# Fifteen... 

# A nanobody against a PPC domain protein, step by step

The surface this nanobody covered was a mixture of helix and strand, with a few adjoining loops, on a PPC domain-containing protein from Oscillospiraceae. In the starting model, CDR3 lay against strands bearing aromatic and polar side chains, CDR2 met the helix, and CDR1 and part of the framework touched the margins.

Target sequence: MYYRRNGDIISVRLSIGEDIVTSLLELGEKENIGFAQVNGIGAVSRATVGFYNLEKGEYMPKTFDEPMEIVSLLGNMTRKDGKPYLHLHASFSGEDCNVVGGHLTEAIIGVTAEIFVNIIDGEMNRRVHPVTGINIFEI

Starting nanobody: QVQLQESGGGLVQAGGSLRLSCAASGSNVGISLRTWYRQAPGKQREWVATMSASGHTLYASSVEGRFTLSRDNAKNTVYLQMNSLKPEDTAVYYCNLDIFDIDYWGQGTQVTVSS

The predicted pose of the binder on its target:
């Protein structure tokens, strides 16, 4: 992972075989990021996205083990229990340009990824939603 | 129903080693980040190490080079090998899974490092 900071924006380039999720967790720890907005594009060789079925109370993931374009990567970085905490959604397209997407669990870089981490002043923490159990913004 | 079972804690002298295990069962346990945290008496819980489904590992700076994650996919078990243990490593060690921003915790296993 290569990165540089210009003011409050960190530009990130990921290389083949790196995972978006673990790479951004590492960045958040190294740079002591308390709150940030994340966006990016690139290409993967493998990704896992999914849907939370509220009626069943379960996450329904799907893994795509094929080359795809990262059409969008959106999310945020916060803190939980002294650890960087990521909430990312992404969309991907294959050869036919059909789009799949959802909550991002894993994304392994197949060519490159170009990501901006836009640092927001201060720290955002997570709290547990009393009904769903989901780690939400502590506002 | 997601369940986590930690084991391998105990009393060890400084400079010694222990291996913790975290066995997981239930839906989506194989695709989620498996994280070790620890909490000493009167301290906040702190991150120790994280392993991804594809085997990428991250370590807190306080344990990097001394602690190593490994896994047995057939058993859905992640191991934390703790070498060169110090008295400051004394804590309850917790296994965690984060599945769609919902945390699942084990009961914790006590590690005590005597000087």
């Amino acid at each position: 992972m290569y990165y540089r900071r210009n003011g409050d924006i960190i530009s990130v380039r990921l290389s083949i075989g790196e995972d978006i999720v673990t790479s951004l967790l590492e960045l958040g720890e190294k740079e002591n990021i308390g709150f940030a907005q994340v966006n990016g594009i690139g290409a993967v060789s493998r990704a896992t996205v999914g849907f939370y079925n509220l009626e069943k109370g379960e996450y329904m993931p799907k893994t795509f083990d094929e080359p795809m374009e990262i059409v969008s990567l959106l999310g945020n970085m916060t803190r939980k229990d002294g650890k960087p905490y990521l909430h990312l959604h992404a969309s991907f397209s294959g050869e036919d340009c059909n789009v799949v997407g959802g909550h991002l669990t894993e994304a392994i870089i197949g060519v490159t990824a170009e990501i901006f981490v836009n640092i927001i002043d201060g720290e955002m923490n997570r709290r547990v939603h009393p009904v769903t159990g989901i780690n939400i913004f502590e506002i | 129903q997601v369940q986590l079972q930690e084991s391998g804690g105990g009393l060890v002298q400084a400079g010694g080693s222990l291996r913790l295990s975290c066995a997981a069962s239930g839906s989506n346990v194989g695709i989620s980040l498996r994280t070790w945290y620890r909490q000493a008496p009167g301290k906040q819980r702190e991150w120790v190490a994280t392993m991804s489904a594809s085997g990428h590992t991250l370590y807190a700076s306080s344990v990097e080079g001394r602690f190593t994650l490994s896994r047995d996919n057939a058993k859905n078990t992640v191991y934390l090998q703790m070498n060169s243990l110090k008295p400051e490593d004394t804590a309850v060690y917790y296994c965690n899974l984060d599945i769609f921003d919902i945390d699942y915790w084990g009961q914790g296993t006590q590690v005590t490092v005597s000087s």

Nothing was measured at the bench: the structures were predicted, and each effect was judged from the computed interface. Residues are numbered sequentially along each chain, not by an antibody scheme.

## Step 1: L58R

The binder's Leu58, in CDR2, rested against Thr22, Leu25 and Glu26 on the target's helix. The verdict on L58R: probably a much worse binder. Arginine formed a salt bridge with Glu26 but gave up Leu25, and the binder's Asp98 lost hold of the target's Tyr85. The ion pair apparently could not pay for putting a long, charged side chain on a partly hydrophobic patch, and leucine stayed.

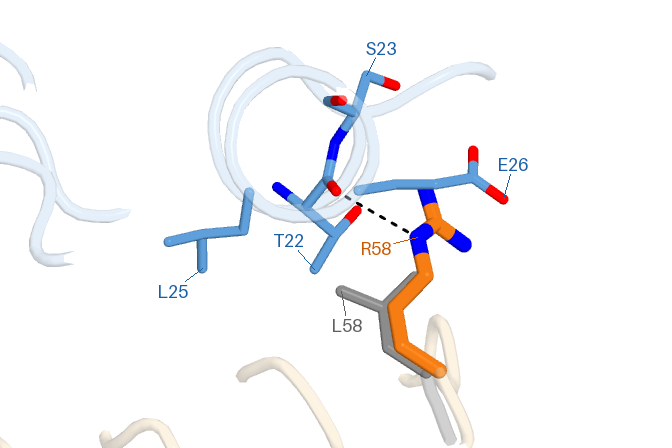
L58R beside the target's Thr22, Leu25 and Glu26, with the old side chain in gray, the new one in orange and target residues in blue. Only one of the repeated predictions is pictured each time, with dashes for its possible hydrogen bonds; a bond that most other predictions lack is treated as absent in the text.

## Step 2: F100Y

Phe100, in the binder's CDR3, sat among the target's Tyr52, Tyr59, His103 and Ile134. Against the target, the F100Y variant was predicted to outperform the starting design, and it became the best design so far. Tyrosine kept the same neighbours and made no new hydrogen bond. Its hydroxyl may suit the polar edges of these aromatic residues, but the contacts did not explain the gain.

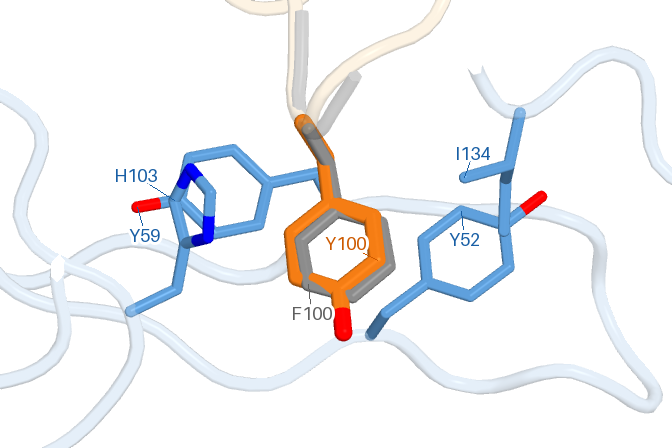
F100Y among the target's Tyr52, Tyr59, His103 and Ile134.

## Step 3: L58Y and Y100E

Two binder residues changed together: Leu58 on the target's helix and Tyr100 in its aromatic cluster. L58Y with Y100E was expected to lower affinity sharply, and neither was kept. Tyr58 touched only Leu25, while Glu100 hydrogen-bonded to His103 but lost Ile134. Either extra bulk at the helix or a charge in place of a ring could have been responsible.

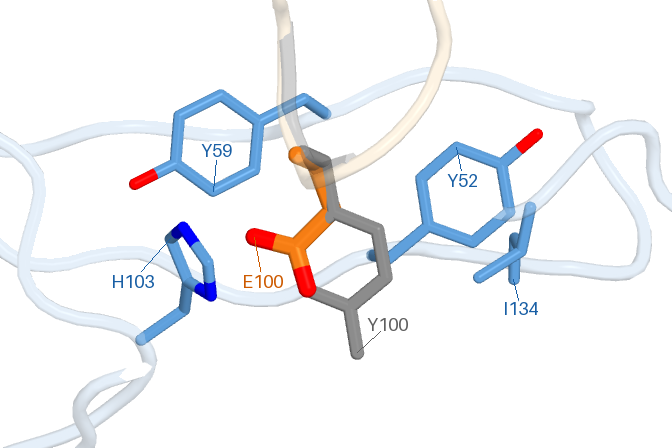
Y100E with the target's Tyr52, Tyr59, His103 and Ile134.

## Step 4: I102S

The binder's Ile102, further along CDR3, leaned on the target's Tyr52, Gly133 and Ile134. I102S came out as probably a far weaker binder and was dropped. Serine lost Tyr52 and only grazed Gly133, Ile134 and Asn135, and CDR2 shed hydrogen bonds to the target's Gly17 and Glu106. A small polar side chain presumably left this hydrophobic spot uncovered.

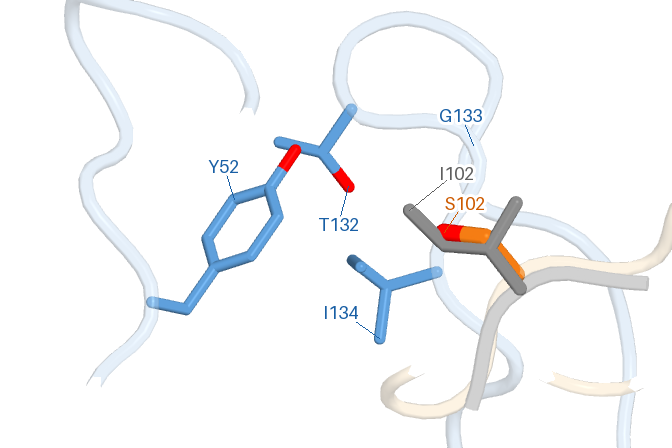
I102S near the target's Tyr52, Thr132, Gly133 and Ile134.

## Step 5: Y100P

The binder's Tyr100 still touched the target's Tyr52, Tyr59, His103 and Ile134. The Y100P variant was predicted to perform worse than the best design so far, so tyrosine remained. Proline kept Tyr59 and His103 and picked up Thr105, but no longer reached Tyr52 or Ile134. Its small ring probably could not span the cluster, and it may also have constrained the loop.

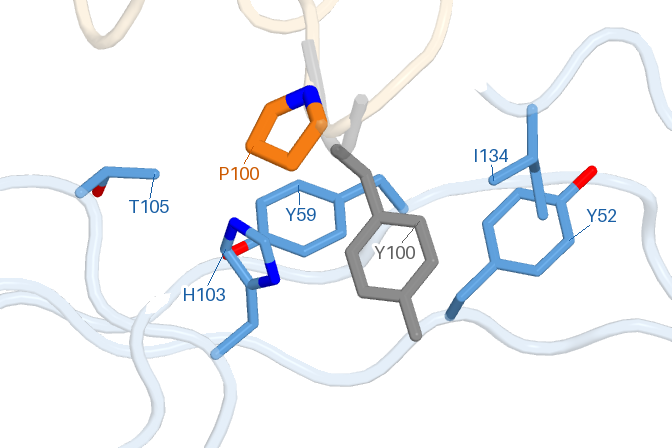
Y100P with the target's Tyr52, Tyr59, His103, Thr105 and Ile134.

## Step 6: Y100W

Next, tryptophan replaced the binder's Tyr100 in that same aromatic cluster. Y100W was expected to reduce affinity and was not retained. The indole touched all of tyrosine's partners, although the binder's Ile102 slipped off the target's Gly133. With so little changed, the reason was uncertain, but the site may fit a single six-membered ring best.

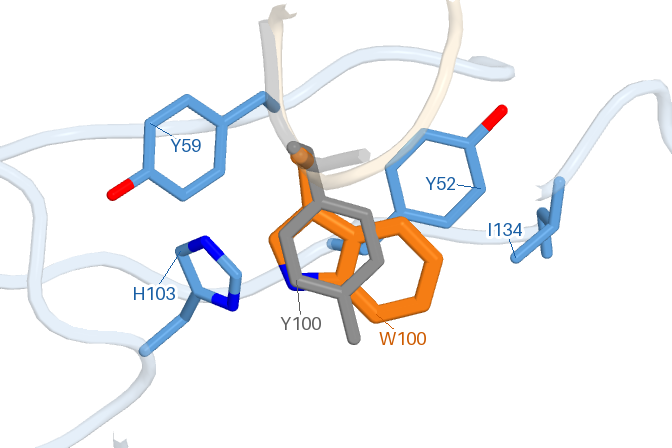
Y100W among the target's Tyr52, Tyr59, His103 and Ile134.

## Step 7: L58F

Back in CDR2, the binder's Leu58 lay across the target's Thr22, Leu25 and Glu26. The call on L58F was a probable large loss of binding, and leucine again stayed. Phenylalanine touched the same residues, so the contacts offered no explanation. A rigid ring may simply have needed more room than the helix allowed.

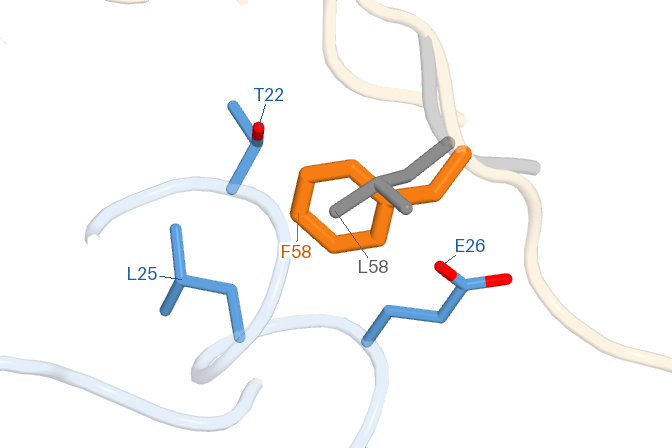
L58F against the target's Thr22, Leu25 and Glu26.

## Step 8: L58V

Valine was then tried in place of the binder's Leu58, on the same helical patch. The L58V variant was predicted to do better against the target and took over as the best design so far. Val58 kept Thr22, Leu25 and Glu26. In the framework, Trp47 gained the target's Pro84, and Arg45 formed a salt bridge with Asp81, albeit close to the like-charged Lys80. A shorter side chain may have let this face of the nanobody settle closer, which would also fit the poor predictions for the larger ones.

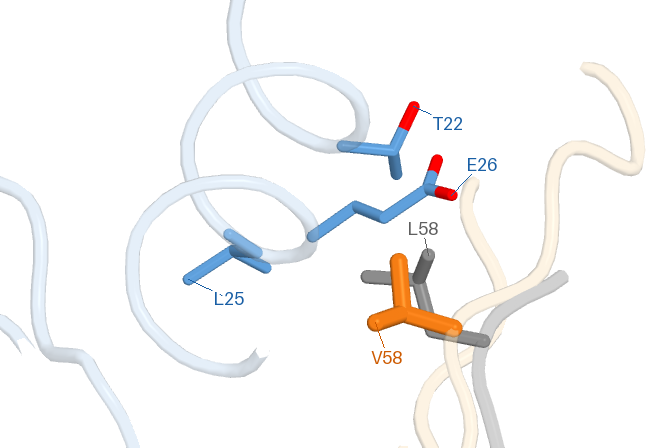
L58V against the target's Thr22, Leu25 and Glu26.

## Step 9: S54H and D101N

In the binder, Ser54 of CDR2 hydrogen-bonded to the target's Glu106, while Asp101 of CDR3 bonded to Tyr85 and, through its backbone, to Asn135. S54H with D101N was expected to leave affinity about intact, and the pair was not adopted. His54 kept a bond to Glu106 and touched the target's Arg46. Asn101 held Tyr85 and Asn135, adding contact with His87 and a bond to the Leu86 backbone. The negative charge at 101 seemed dispensable, unless opposing effects cancelled.

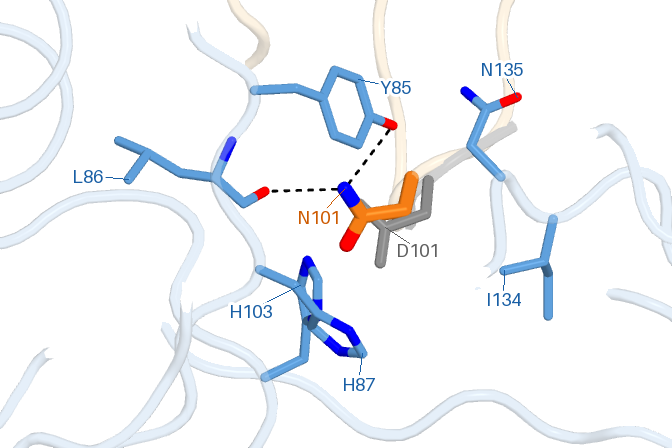
D101N with the target's Tyr85, Leu86, His87, His103, Ile134 and Asn135.

## Step 10: Y100F and D101Q

This step changed neighbours in the binder's CDR3: Tyr100 in the aromatic cluster, and Asp101 beside the target's Tyr85 and Asn135. Y100F with D101Q was probably a neutral change, and the best design so far stood. Phe100 kept tyrosine's contacts. Gln101 lost the hydrogen bond to Tyr85 but reached His103 and bonded to His87 and the Asn135 backbone. Since phenylalanine had trailed tyrosine earlier, glutamine may have made up the difference, though it was never tested alone.

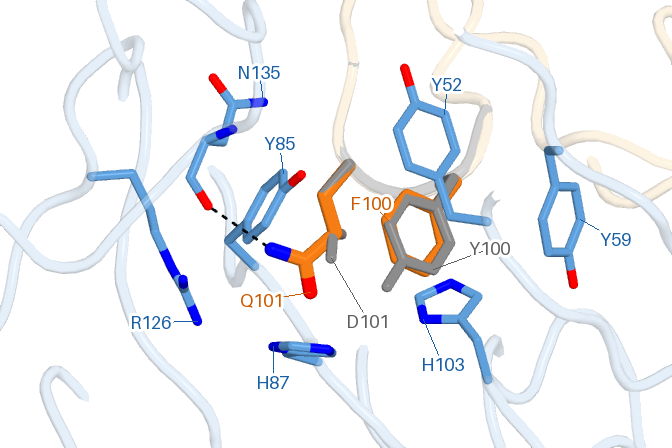
D101Q and Y100F with the target's Tyr52, Tyr59, Tyr85, His87, His103, Arg126 and Asn135.

## Step 11: T35V

The binder's Thr35, in CDR1, touched the target's Lys83. The T35V variant was predicted to fall short of the best design so far and was set aside. Valine, almost the same shape, kept that contact. The hydroxyl may have been useful beside the lysine or within the nanobody, but the contacts did not show why.

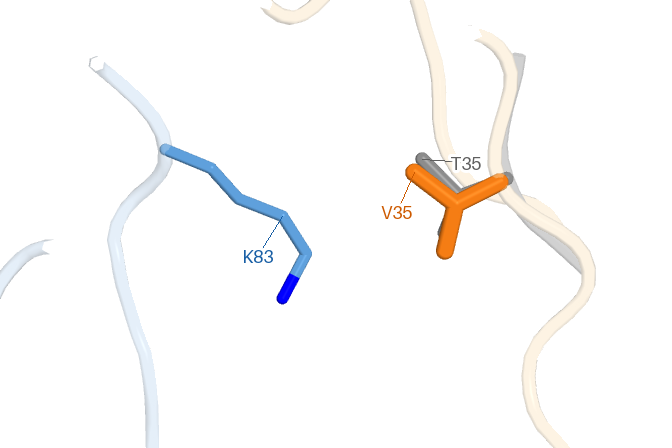
T35V next to the target's Lys83.

## Step 12: I102G

Glycine removed the side chain of the binder's Ile102, which had covered the target's Tyr52, Gly133 and Ile134. I102G was expected to weaken binding, so isoleucine stayed. Gly102 only brushed Gly133, and the binder's Asp101 gained contact with Tyr52 while losing its hydrogen bond to Tyr85. As with serine, the likely cost was lost hydrophobic packing.

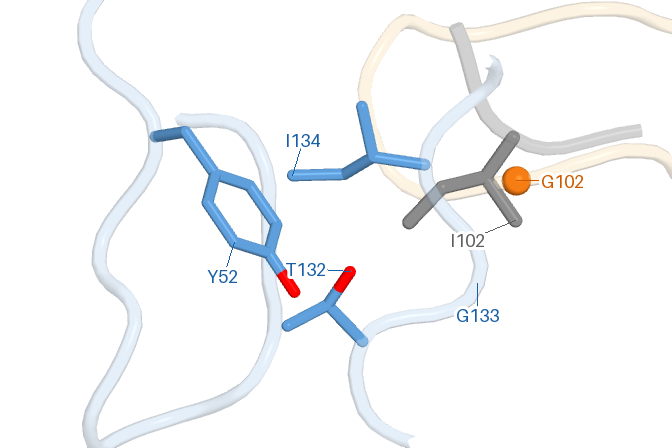
I102G near the target's Tyr52, Thr132, Gly133 and Ile134.

## Step 13: N28P

The binder's Asn28, in CDR1, hydrogen-bonded to the backbone of the target's Tyr59 and lay against Pro61. N28P was judged a probable loss for binding and was not carried forward. Proline kept Pro61 but, lacking a hydrogen-bond donor, lost the link to Tyr59. That bond plausibly helped anchor this edge of the interface.

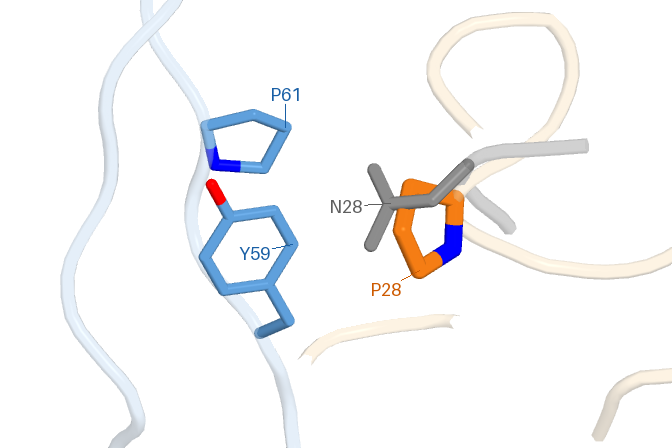
N28P beside the target's Tyr59 and Pro61.

## Step 14: H56G and D101R

The binder's His56, in CDR2, touched the target's Asp19 and Thr22 and bonded to the Gly17 backbone, while Asp101 still engaged Tyr85 and Asn135. The variant with H56G and D101R was predicted to perform better, and became the best design so far. Gly56 made only glancing contact with Thr22, and the binder's Ser54 let go of Glu106. Arg101 stretched along Tyr85, His87, His103 and Ile134, hydrogen-bonding to His87 and the Asn135 backbone, despite the target's like-charged Arg126 nearby. Arginine's reach may have helped, or glycine may have freed CDR2 to settle; the credit could not be divided.

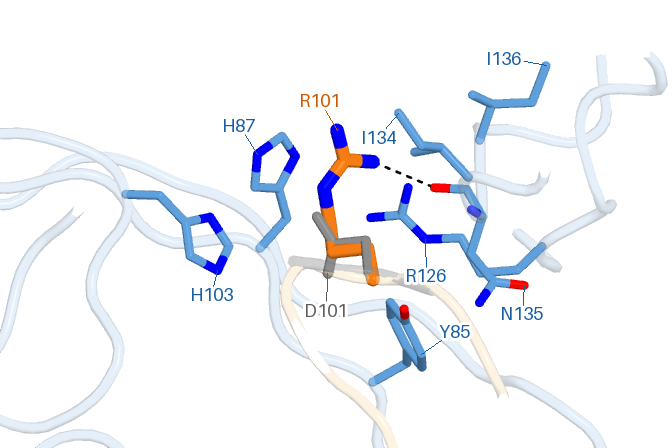
D101R with the target's Tyr85, His87, His103, Arg126, Ile134, Asn135 and Ile136.

## Step 15: S52T

The binder's Ser52, in CDR2, hydrogen-bonded to the target's Thr22. S52T was expected to leave affinity essentially unchanged, and serine was retained. Threonine kept the bond and added some packing against Thr22, while the binder's Tyr37 lost contact with Lys83. The shared hydroxyl seemed sufficient here.

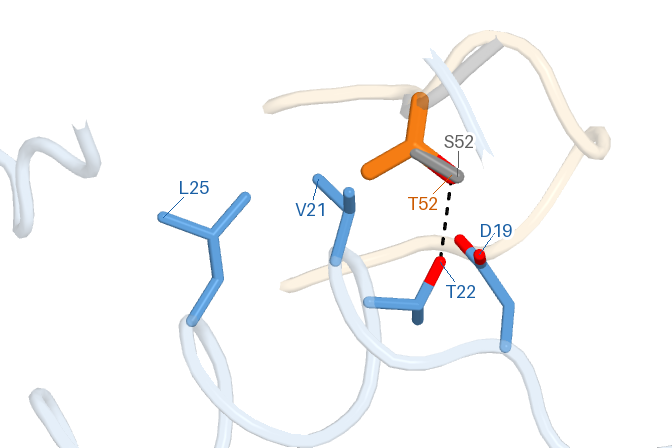
S52T near the target's Asp19, Val21, Thr22 and Leu25.

## What this target wanted from a binder

The best design overall carried H56G, L58V, F100Y and D101R. It was predicted to bind far better than the start, with a confidently modelled interface.

Final nanobody: QVQLQESGGGLVQAGGSLRLSCAASGSNVGISLRTWYRQAPGKQREWVATMSASGGTVYASSVEGRFTLSRDNAKNTVYLQMNSLKPEDTAVYYCNLDIYRIDYWGQGTQVTVSS

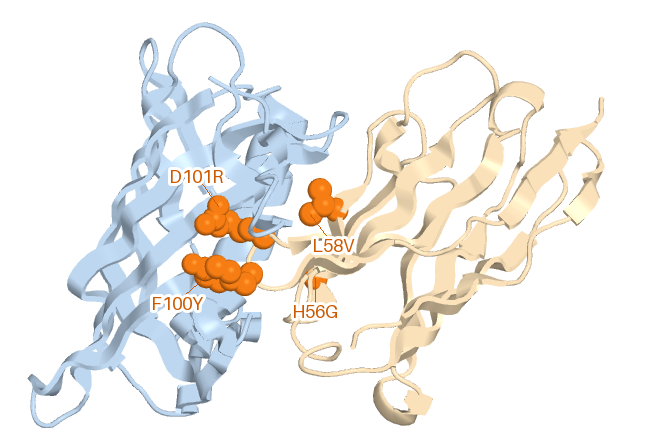
The final complex, with the target in pale blue, the binder in pale orange and side chains that differ from the start as orange spheres.

In CDR3, the predictions favored tyrosine at binder position 100, among the target's Tyr52, Tyr59, His103 and Ile134, over phenylalanine, tryptophan or proline. They favored hydrophobic isoleucine at 102, against Tyr52 and Ile134, over serine or glycine. Position 101 appeared more permissive: every residue tried kept the backbone pairing with Asn135, and arginine belonged to the best design, though only in company with Gly56.

At the target's helix, the predictions favored compact, hydrophobic valine at binder position 58 and argued strongly against bulkier replacements, even one offering a salt bridge. Serine and threonine served about equally at 52. Around the rim, they favored keeping the binder's polar Asn28 by the Tyr59 backbone and Thr35 beside Lys83, rather than exchanging them for proline and valine.